# Fitting a nanobody to a loop on a DUF3088 protein

An exposed protein loop poses a mixed chemical problem. Its nonpolar side chains favor being covered, while its backbone and charged groups need new partners for any water they give up. The site on this target, a DUF3088 family protein from Gammaproteobacteria, is mostly loop, with aromatic, aliphatic and acidic residues close together. All structures and binding effects described here come from computation, not measurement.

Target sequence: MPKPQLFLLTPGYGESENQFCPDCALVEGFFVYQPALKAMVDFHYIAFTRPRAPLVQLLGEALQNSPALVFPEGIYPEGVPVADSGRAYLNDGRAICTWLGNQAKGLIPS

Starting nanobody: QVQLVESGGGLVQAGGSLRLSCAASGFTVSTNRVGWYRQAPGKQRELVAAILSDDSLKYADFVEGRFTISRGNAKNTVYLQMNSLSVEDTAVYYCATWMRITKGTRQLYWGQGTQVTVSS

A model of the two together, with the target as the first chain:
């Protein structure tokens, strides 16, 4: 069974190369608290600058917000939106962590 | 209001057949994507078969030609004919339609599901 793909923005972007995505940092922190849960997903680090080609390919041009968790083709977890491409996804860090934590019966954000 | 009501599930012996029905209201099955999905205990809900709005058909690989999706437009109903059933087909079967909610994304509207149990 393929794993969901987790896309995170590589930190150190912006004019001075000193910015990071706070929503991605929430997801990173979730895995710092629960390192065993890293096995639930395949990690992909992508650049801040649009177009974000891997997300465009999987979800379409309208759905490039990151972090993003993209479910395997044909898998439709309850309550998870579906891109026009046909892929189920989450693109909110709190929602991603809540879904993963609930699946693992682990910690979730407040 | 969008509603989907599944029926036709039950207990069947391996090798047997069932026909599931999905009666739709609040939208027209002939102009919307409607699909059948299933969820076995401890697994995620997965696509079984779908009819797209352009009448093209999609089947999951595990169907392997055993199931057929079709429409009864006069009854606003979508069917799933399931043949050569095995124990691994045991699941709750749901029908669903996709409705656009924002640019580039859709929401699945689900029925309550019908249980299919295949005994060996």
């Amino acid at each position: 069974m393929p794993k969901p793909q987790l896309f995170l923005l590589t930190p150190g972007y912006g004019e001075s190369e000193n910015q990071f995505c706070p929503d991605c940092a929430l997801v990173e922190g979730f895995f710092v608290y629960q390192p065993a849960l890293k096995a639930m997903v395949d990690f992909h680090y992508i650049a801040f600058t649009r177009p974000r080609a891997p997300l465009v390919q999987l979800l379409g041009e309208a759905l490039q917000n990151s972090p993003a968790l993209v479910f395997p083709e044909g898998i439709y977890p309850e309550g998870v939106p579906v891109a026009d491409s046909g892929r189920a996804y989450l693109n909110d860090g709190r929602a991603i962590c809540t879904w993963l934590g609930n699946q693992a019966k682990g910690l979730i954000p407040s | 209001q969008v509603q989907l009501v599944e029926s036709g599930g039950g207990l069947v012996q391996a090798g047997g057949s069932l026909r599931l029905s999905c009666a739709a209201s609040g939208f027209t099955v002939s102009t919307n994507r409607v699909g059948w999905y299933r969820q076995a205990p401890g697994k995620q809900r997965e696509l079984v078969a779908a009819i797209l709005s352009d009448d093209s058909l999609k089947y999951a690989d595990f169907v392997e030609g055993r199931f057929t999706i079709s429409r009864g437009n006069a009854k606003n109903t979508v069917y799933l004919q399931m043949n050569s059933l095995s124990v691994e087909d045991t699941a709750v079967y749901y029908c669903a339609t996709w409705m656009r909610i924002t640019k580039g994304t859709r929401q699945l509207y689900w029925g309550q599901g019908t249980q299919v149990t295949v005994s060996s």

Residues are numbered sequentially along each chain, not by an antibody scheme. At the start, the binder's framework residues Y37, L47 and W110 gather around target Y76, and binder R45 forms a salt bridge with target E78. The binder's third variable loop, CDR3, runs alongside target V82 and D84. Each round makes one replacement in the template, meaning the best design so far.

## Round 1: L to R at position 108

Changing L to R at position 108, in CDR3, is predicted to impair binding. The leucine rests against target Y76 and V82, whereas the arginine variant cannot be placed reliably. A charged group probably suits this nonpolar patch poorly, and L108 stays.

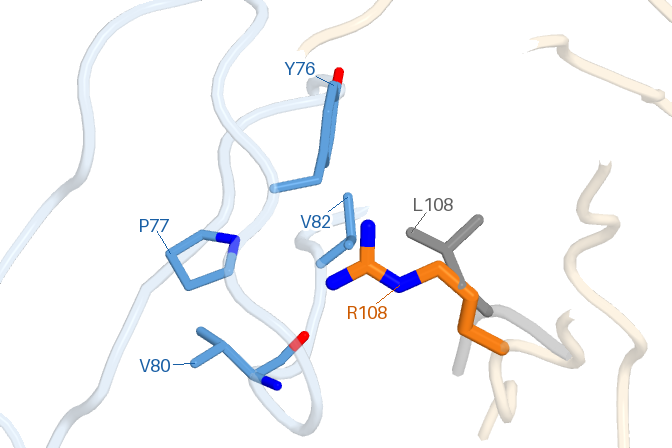
L to R at position 108, overlaid on the template's pose, with the old side chain gray, the new one orange, and target Y76, P77, V80 and V82 blue. Only one of the repeated predictions is pictured each time, with dashes for its possible hydrogen bonds; the text counts only contacts that most of the models share.

## Round 2: T to I at position 105

With T to I at position 105, also in CDR3, predicted binding is weaker. Threonine lies against target Y89 and hydrogen-bonds to both that residue and the backbone of target V82. Isoleucine has no hydroxyl for these bonds, which may explain the variant's uncertain placement. The template is unchanged.

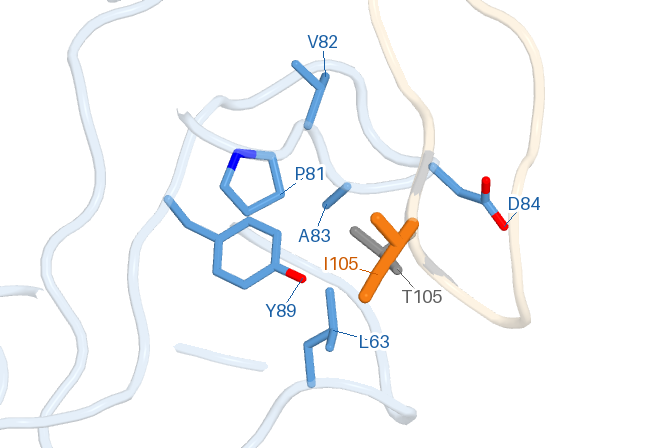
T to I at position 105, among target residues including L63, V82 and Y89.

## Round 3: M to R at position 99

The variant with M to R at position 99 ranks far higher and becomes the template. Neither side chain at this CDR3 position keeps a contact with the target, so contacts do not explain the gain. An effect on loop shape, or longer-range attraction to the acidic site, is possible.

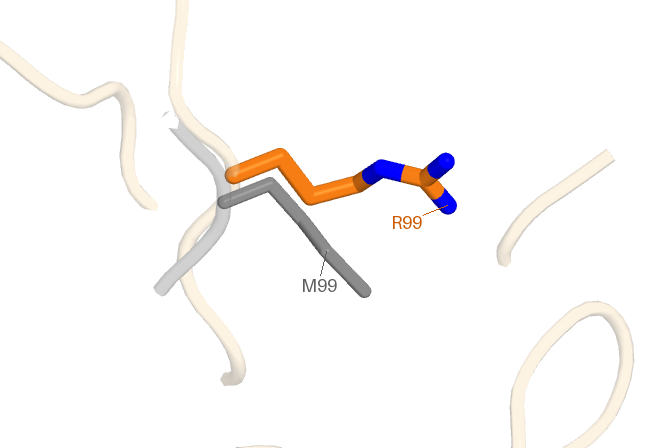
M to R at position 99, with no target residue near enough to draw.

## Round 4: T to I at position 105

On the template carrying R99, T to I at position 105 is predicted to impair binding greatly. Here threonine touches and hydrogen-bonds to target Y89, while the variant again lacks a dependable pose. The two side chains branch alike, which points to the missing hydroxyl or the added bulk. T105 is retained.

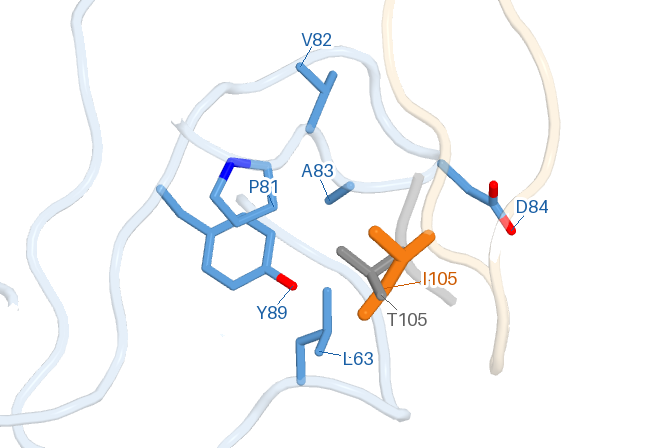
T to I at position 105, with target L63, V82, D84 and Y89 among its neighbors.

## Round 5: K to R at position 103

Exchanging K to R at position 103 leaves predicted binding about the same. The CDR3 lysine only grazes target A62, and arginine settles against it more fully while preserving the charge. The fuller contact brings no evident benefit, so the template keeps K103.

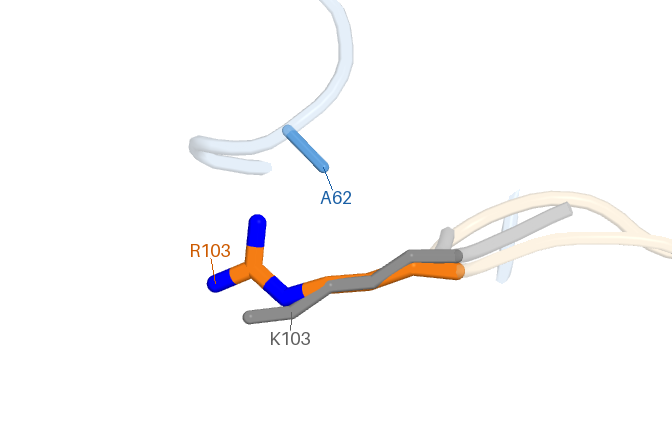
K to R at position 103, beside target A62.

## Round 6: G to R at position 104

Predicted binding is much weaker after G to R at position 104. The backbone of this CDR3 glycine hydrogen-bonds to that of target D84, but no reliable arrangement emerges with arginine. A long side chain may crowd the site or disfavor a bend that glycine adopts easily. G104 stays.

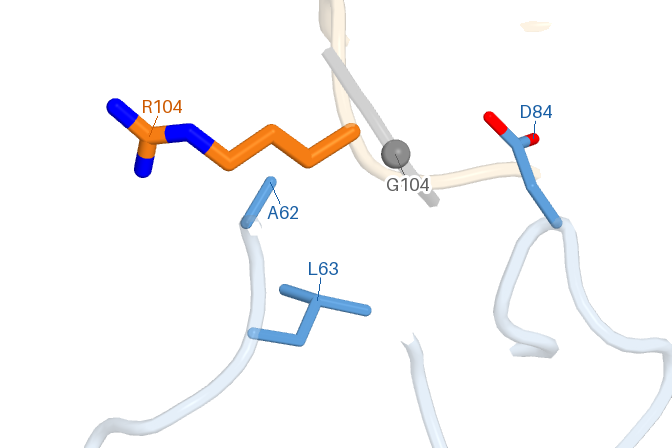
G to R at position 104, near target A62, L63 and D84.

## Round 7: D to G at position 55

The replacement of D to G at position 55 makes little difference to the ranking. This position is in CDR2, and neither residue engages the target consistently, which fits the apparent indifference to losing a charge. The replacement is not carried forward.

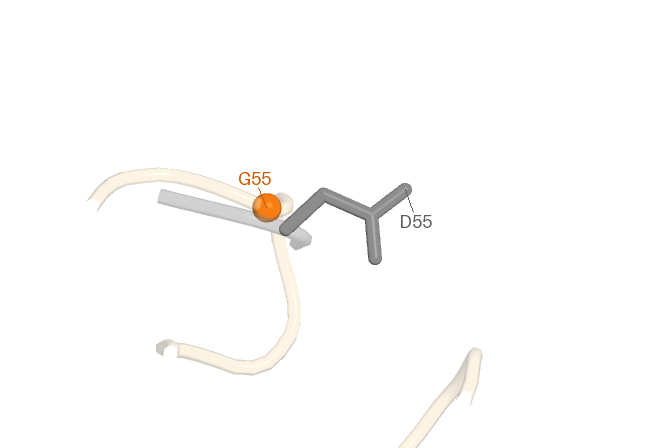
D to G at position 55, with no target residue within drawing range.

## Round 8: L to P at position 108

Changing L to P at position 108 is predicted to improve binding, and P108 joins the template. Leucine touches target Y76 and V82, whereas proline keeps only V82, and binder Q44 loses contact with target P77. Proline remains nonpolar, unlike the earlier arginine, and its ring restricts the backbone. A better-organized CDR3 may therefore outweigh the lost contacts.

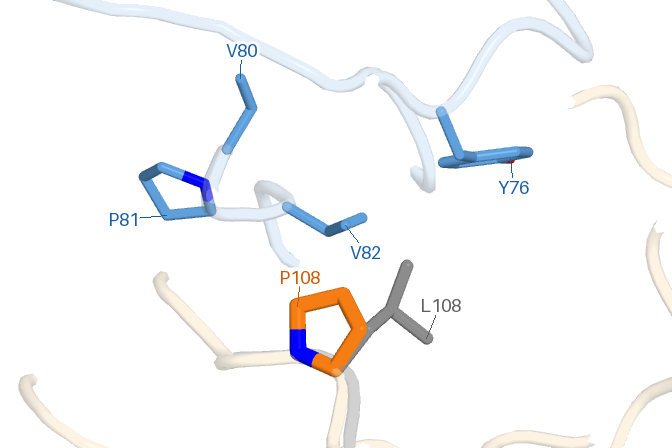
L to P at position 108, with target Y76, V80, P81 and V82.

## Round 9: T to Y at position 105

With T to Y at position 105, the design ranks far lower. The template's threonine hydrogen-bonds to target Y89, while the variant's position on the target is unresolved. Tyrosine also has a hydroxyl, but carries it at the far end of a large ring. Taken with isoleucine, this suggests that both size and polarity matter. Threonine remains.

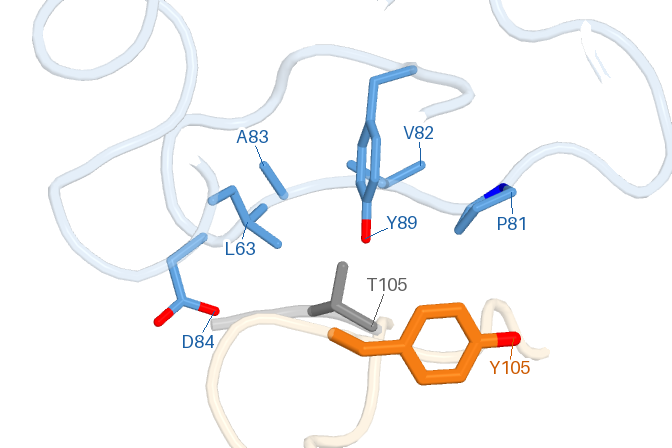
T to Y at position 105, near target residues including L63, V82 and Y89.

## Round 10: W to L at position 98

A large drop in predicted binding follows W to L at position 98. This CDR3 tryptophan spans target Y76, V82 and G86, of which leucine reaches only V82. Binder Q44 gains a contact with target W99, apparently too little to offset losing the broad ring. The template keeps W98.

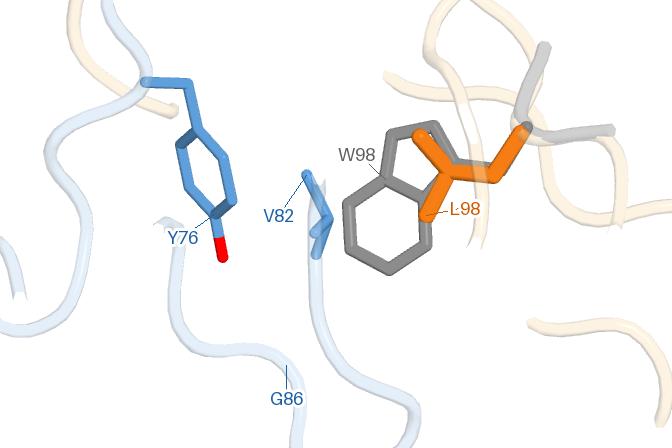
W to L at position 98, facing target Y76, V82 and G86.

## Round 11: T to G at position 102

Predicted binding is stronger with T to G at position 102, and this variant becomes the template. Neither residue holds a contact with the target, but neighboring binder K103 now rests against target A62. Glycine may let CDR3 turn more comfortably, helping through the placement of its neighbors.

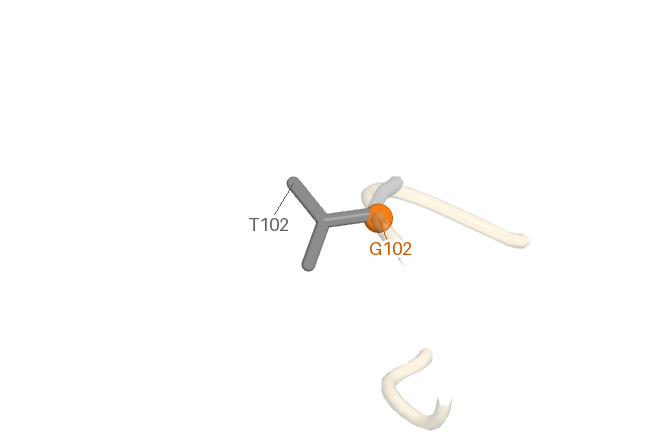
T to G at position 102, with no target residue close enough to appear.

## Round 12: W to Y at position 98

Substituting W to Y at position 98 is predicted to impair binding severely. Tyrosine keeps the contact with target V82 but gives up those with target Y76 and G86. Aromatic character alone seems insufficient to cover this patch, and the template is unchanged.

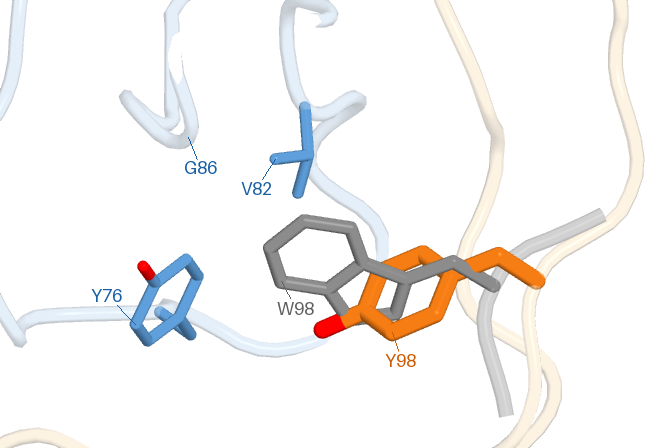
W to Y at position 98, beside target Y76, V82 and G86.

## Round 13: W to F at position 98

The design with W to F at position 98 ranks lower. Phenylalanine reaches target Y76 and V82 but misses G86. Contacts also lapse between binder L47 and target Y76, binder K103 and target A62, and binder T105 and target L63. Keeping a ring against Y76 may be why the penalty is milder than for leucine or tyrosine. W98 stays.

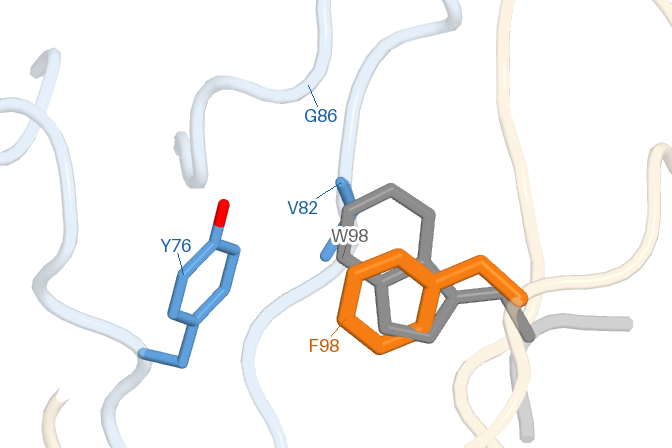
W to F at position 98, with target Y76, V82 and G86.

## Round 14: R to F at position 106

Changing R to F at position 106, in CDR3, is predicted to improve binding, and F106 enters the template. Arginine's salt bridge to target D84 gives way to a ring lying against that residue, while the backbone hydrogen bond to target V82 persists. Exposed salt bridges often yield little because water competes for both charges, so the ring's surface contact may be worth more.

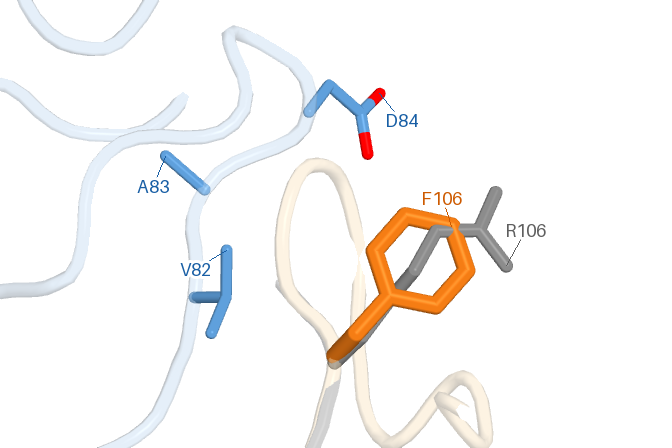
R to F at position 106, alongside target V82, A83 and D84.

## Round 15: G to N at position 104

After G to N at position 104, predicted binding is weaker. Asparagine preserves the backbone bond to target D84 and adds contacts with target A62 and L63, while binder Q44 regains target P77. However, binder K103 leaves target A62, and binder T105 loses its hydrogen bond to the target V82 backbone. As with arginine, a side chain here may distort the loop. Glycine is kept.

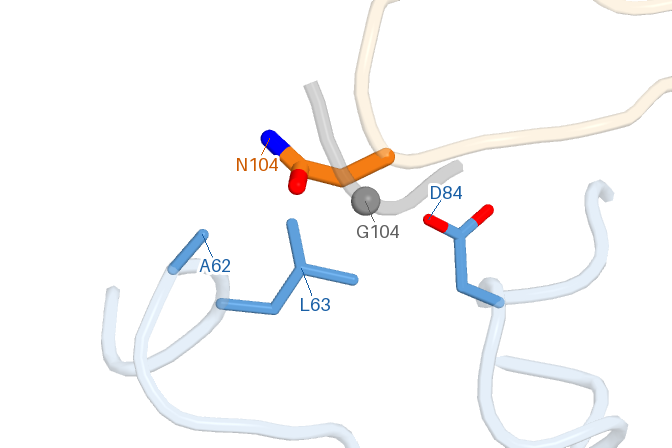
G to N at position 104, next to target A62, L63 and D84.

## Round 16: Q to E at position 107

The variant with Q to E at position 107 ranks far lower and is set aside. This CDR3 glutamine only brushes target G79, V80 and P81, and the glutamate variant has no trustworthy pose. Such light contacts do not explain so large an effect. The new negative charge may be repelled by a target loop carrying E78 and D84.

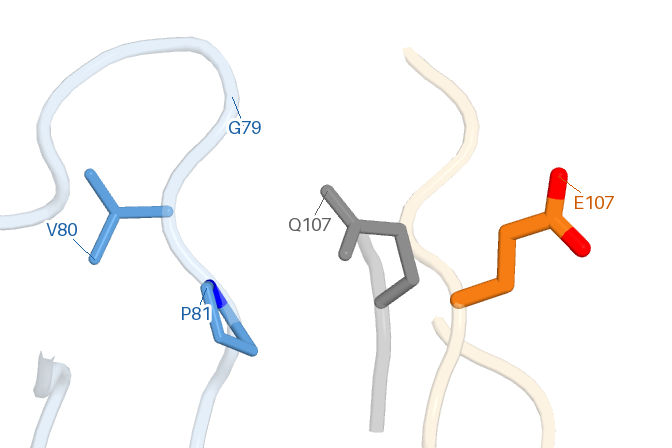
Q to E at position 107, overlaid on the template's pose near target G79, V80 and P81.

## Round 17: R to T at position 100

Predicted binding falls sharply with R to T at position 100. In the template, this CDR3 arginine forms a salt bridge with target D84. Threonine has neither its reach nor its charge, and the variant's placement is uncertain. The pairing may matter especially now that binder position 106 is uncharged. R100 remains.

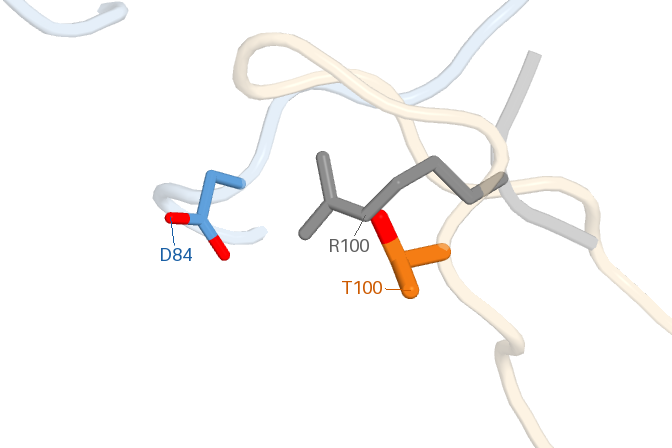
R to T at position 100, near target D84.

## Round 18: F to I at position 106

Exchanging F to I at position 106 is predicted to impair binding greatly. Phenylalanine covers target D84 and bonds through its backbone to target V82, whereas isoleucine yields no dependable complex. Unlike phenylalanine and arginine, isoleucine branches right beside the backbone, which could disturb that pairing. The template retains F106.

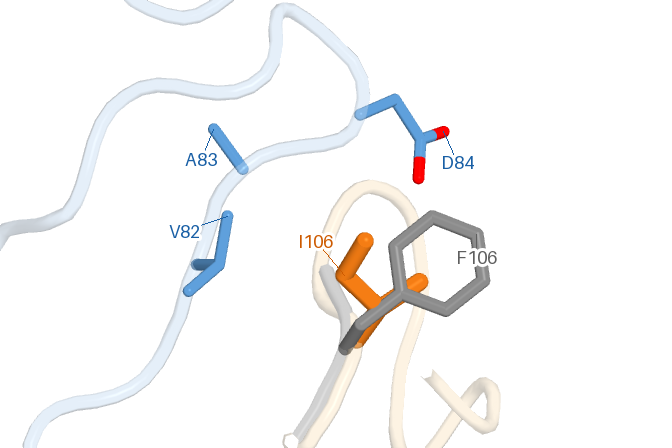
F to I at position 106, with target V82, A83 and D84.

## Round 19: W to L at position 98

On the template that now includes G102 and F106, W to L at position 98 again ranks far lower. Tryptophan still bridges target Y76, V82 and G86, while leucine now makes no lasting target contact. The intervening replacements do not appear to relieve the need for a large ring, so W98 stays.

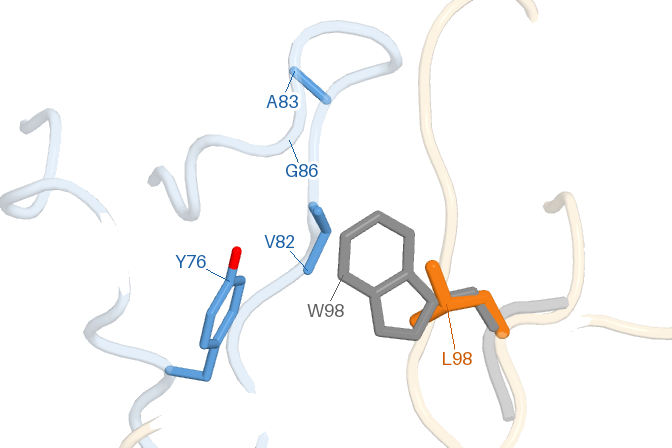
W to L at position 98, shown with target Y76, V82 and G86.

## The resulting design

The best design overall is the template from round 14. It combines M to R at position 99, T to G at position 102, R to F at position 106 and L to P at position 108. It ranks far higher than the start, and its interface is predicted with confidence.

Final sequence: QVQLVESGGGLVQAGGSLRLSCAASGFTVSTNRVGWYRQAPGKQRELVAAILSDDSLKYADFVEGRFTISRGNAKNTVYLQMNSLSVEDTAVYYCATWRRIGKGTFQPYWGQGTQVTVSS

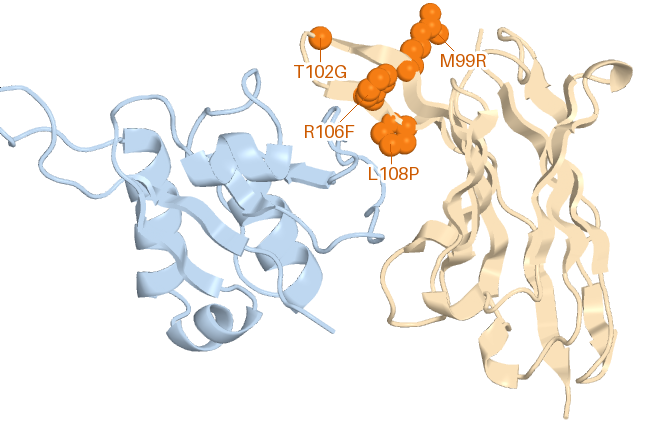
The whole final complex, with the target pale blue, the binder pale orange and the side chains that differ from the start as orange spheres.

## What this target wants from a binder

The predictions favor broad nonpolar coverage of target Y76 and V82. Tryptophan at binder position 98 spans both and outranks every smaller residue tried, while position 108 does best with proline and poorly with arginine. Binder Y37, L47 and W110 also surround target Y76, with binder Q44 and R45 bonding to target Q103 and E78 respectively, although no round tests these framework residues.

Along target V82 to D84, the predictions favor backbone pairing supported by side chains that fit closely. That means glycine at binder position 104, a small hydroxyl-bearing threonine at 105 facing target Y89, and phenylalanine at 106. Added bulk at 104 or 105 and isoleucine at 106 are best avoided.

The acidic site also appears to prefer arginine at binder position 100, paired with target D84, and neutral glutamine over glutamate at 107. Arginine at binder position 99 and glycine at 102 are favored without any lasting contact, which suggests that the charge and shape of CDR3 matter alongside what it touches.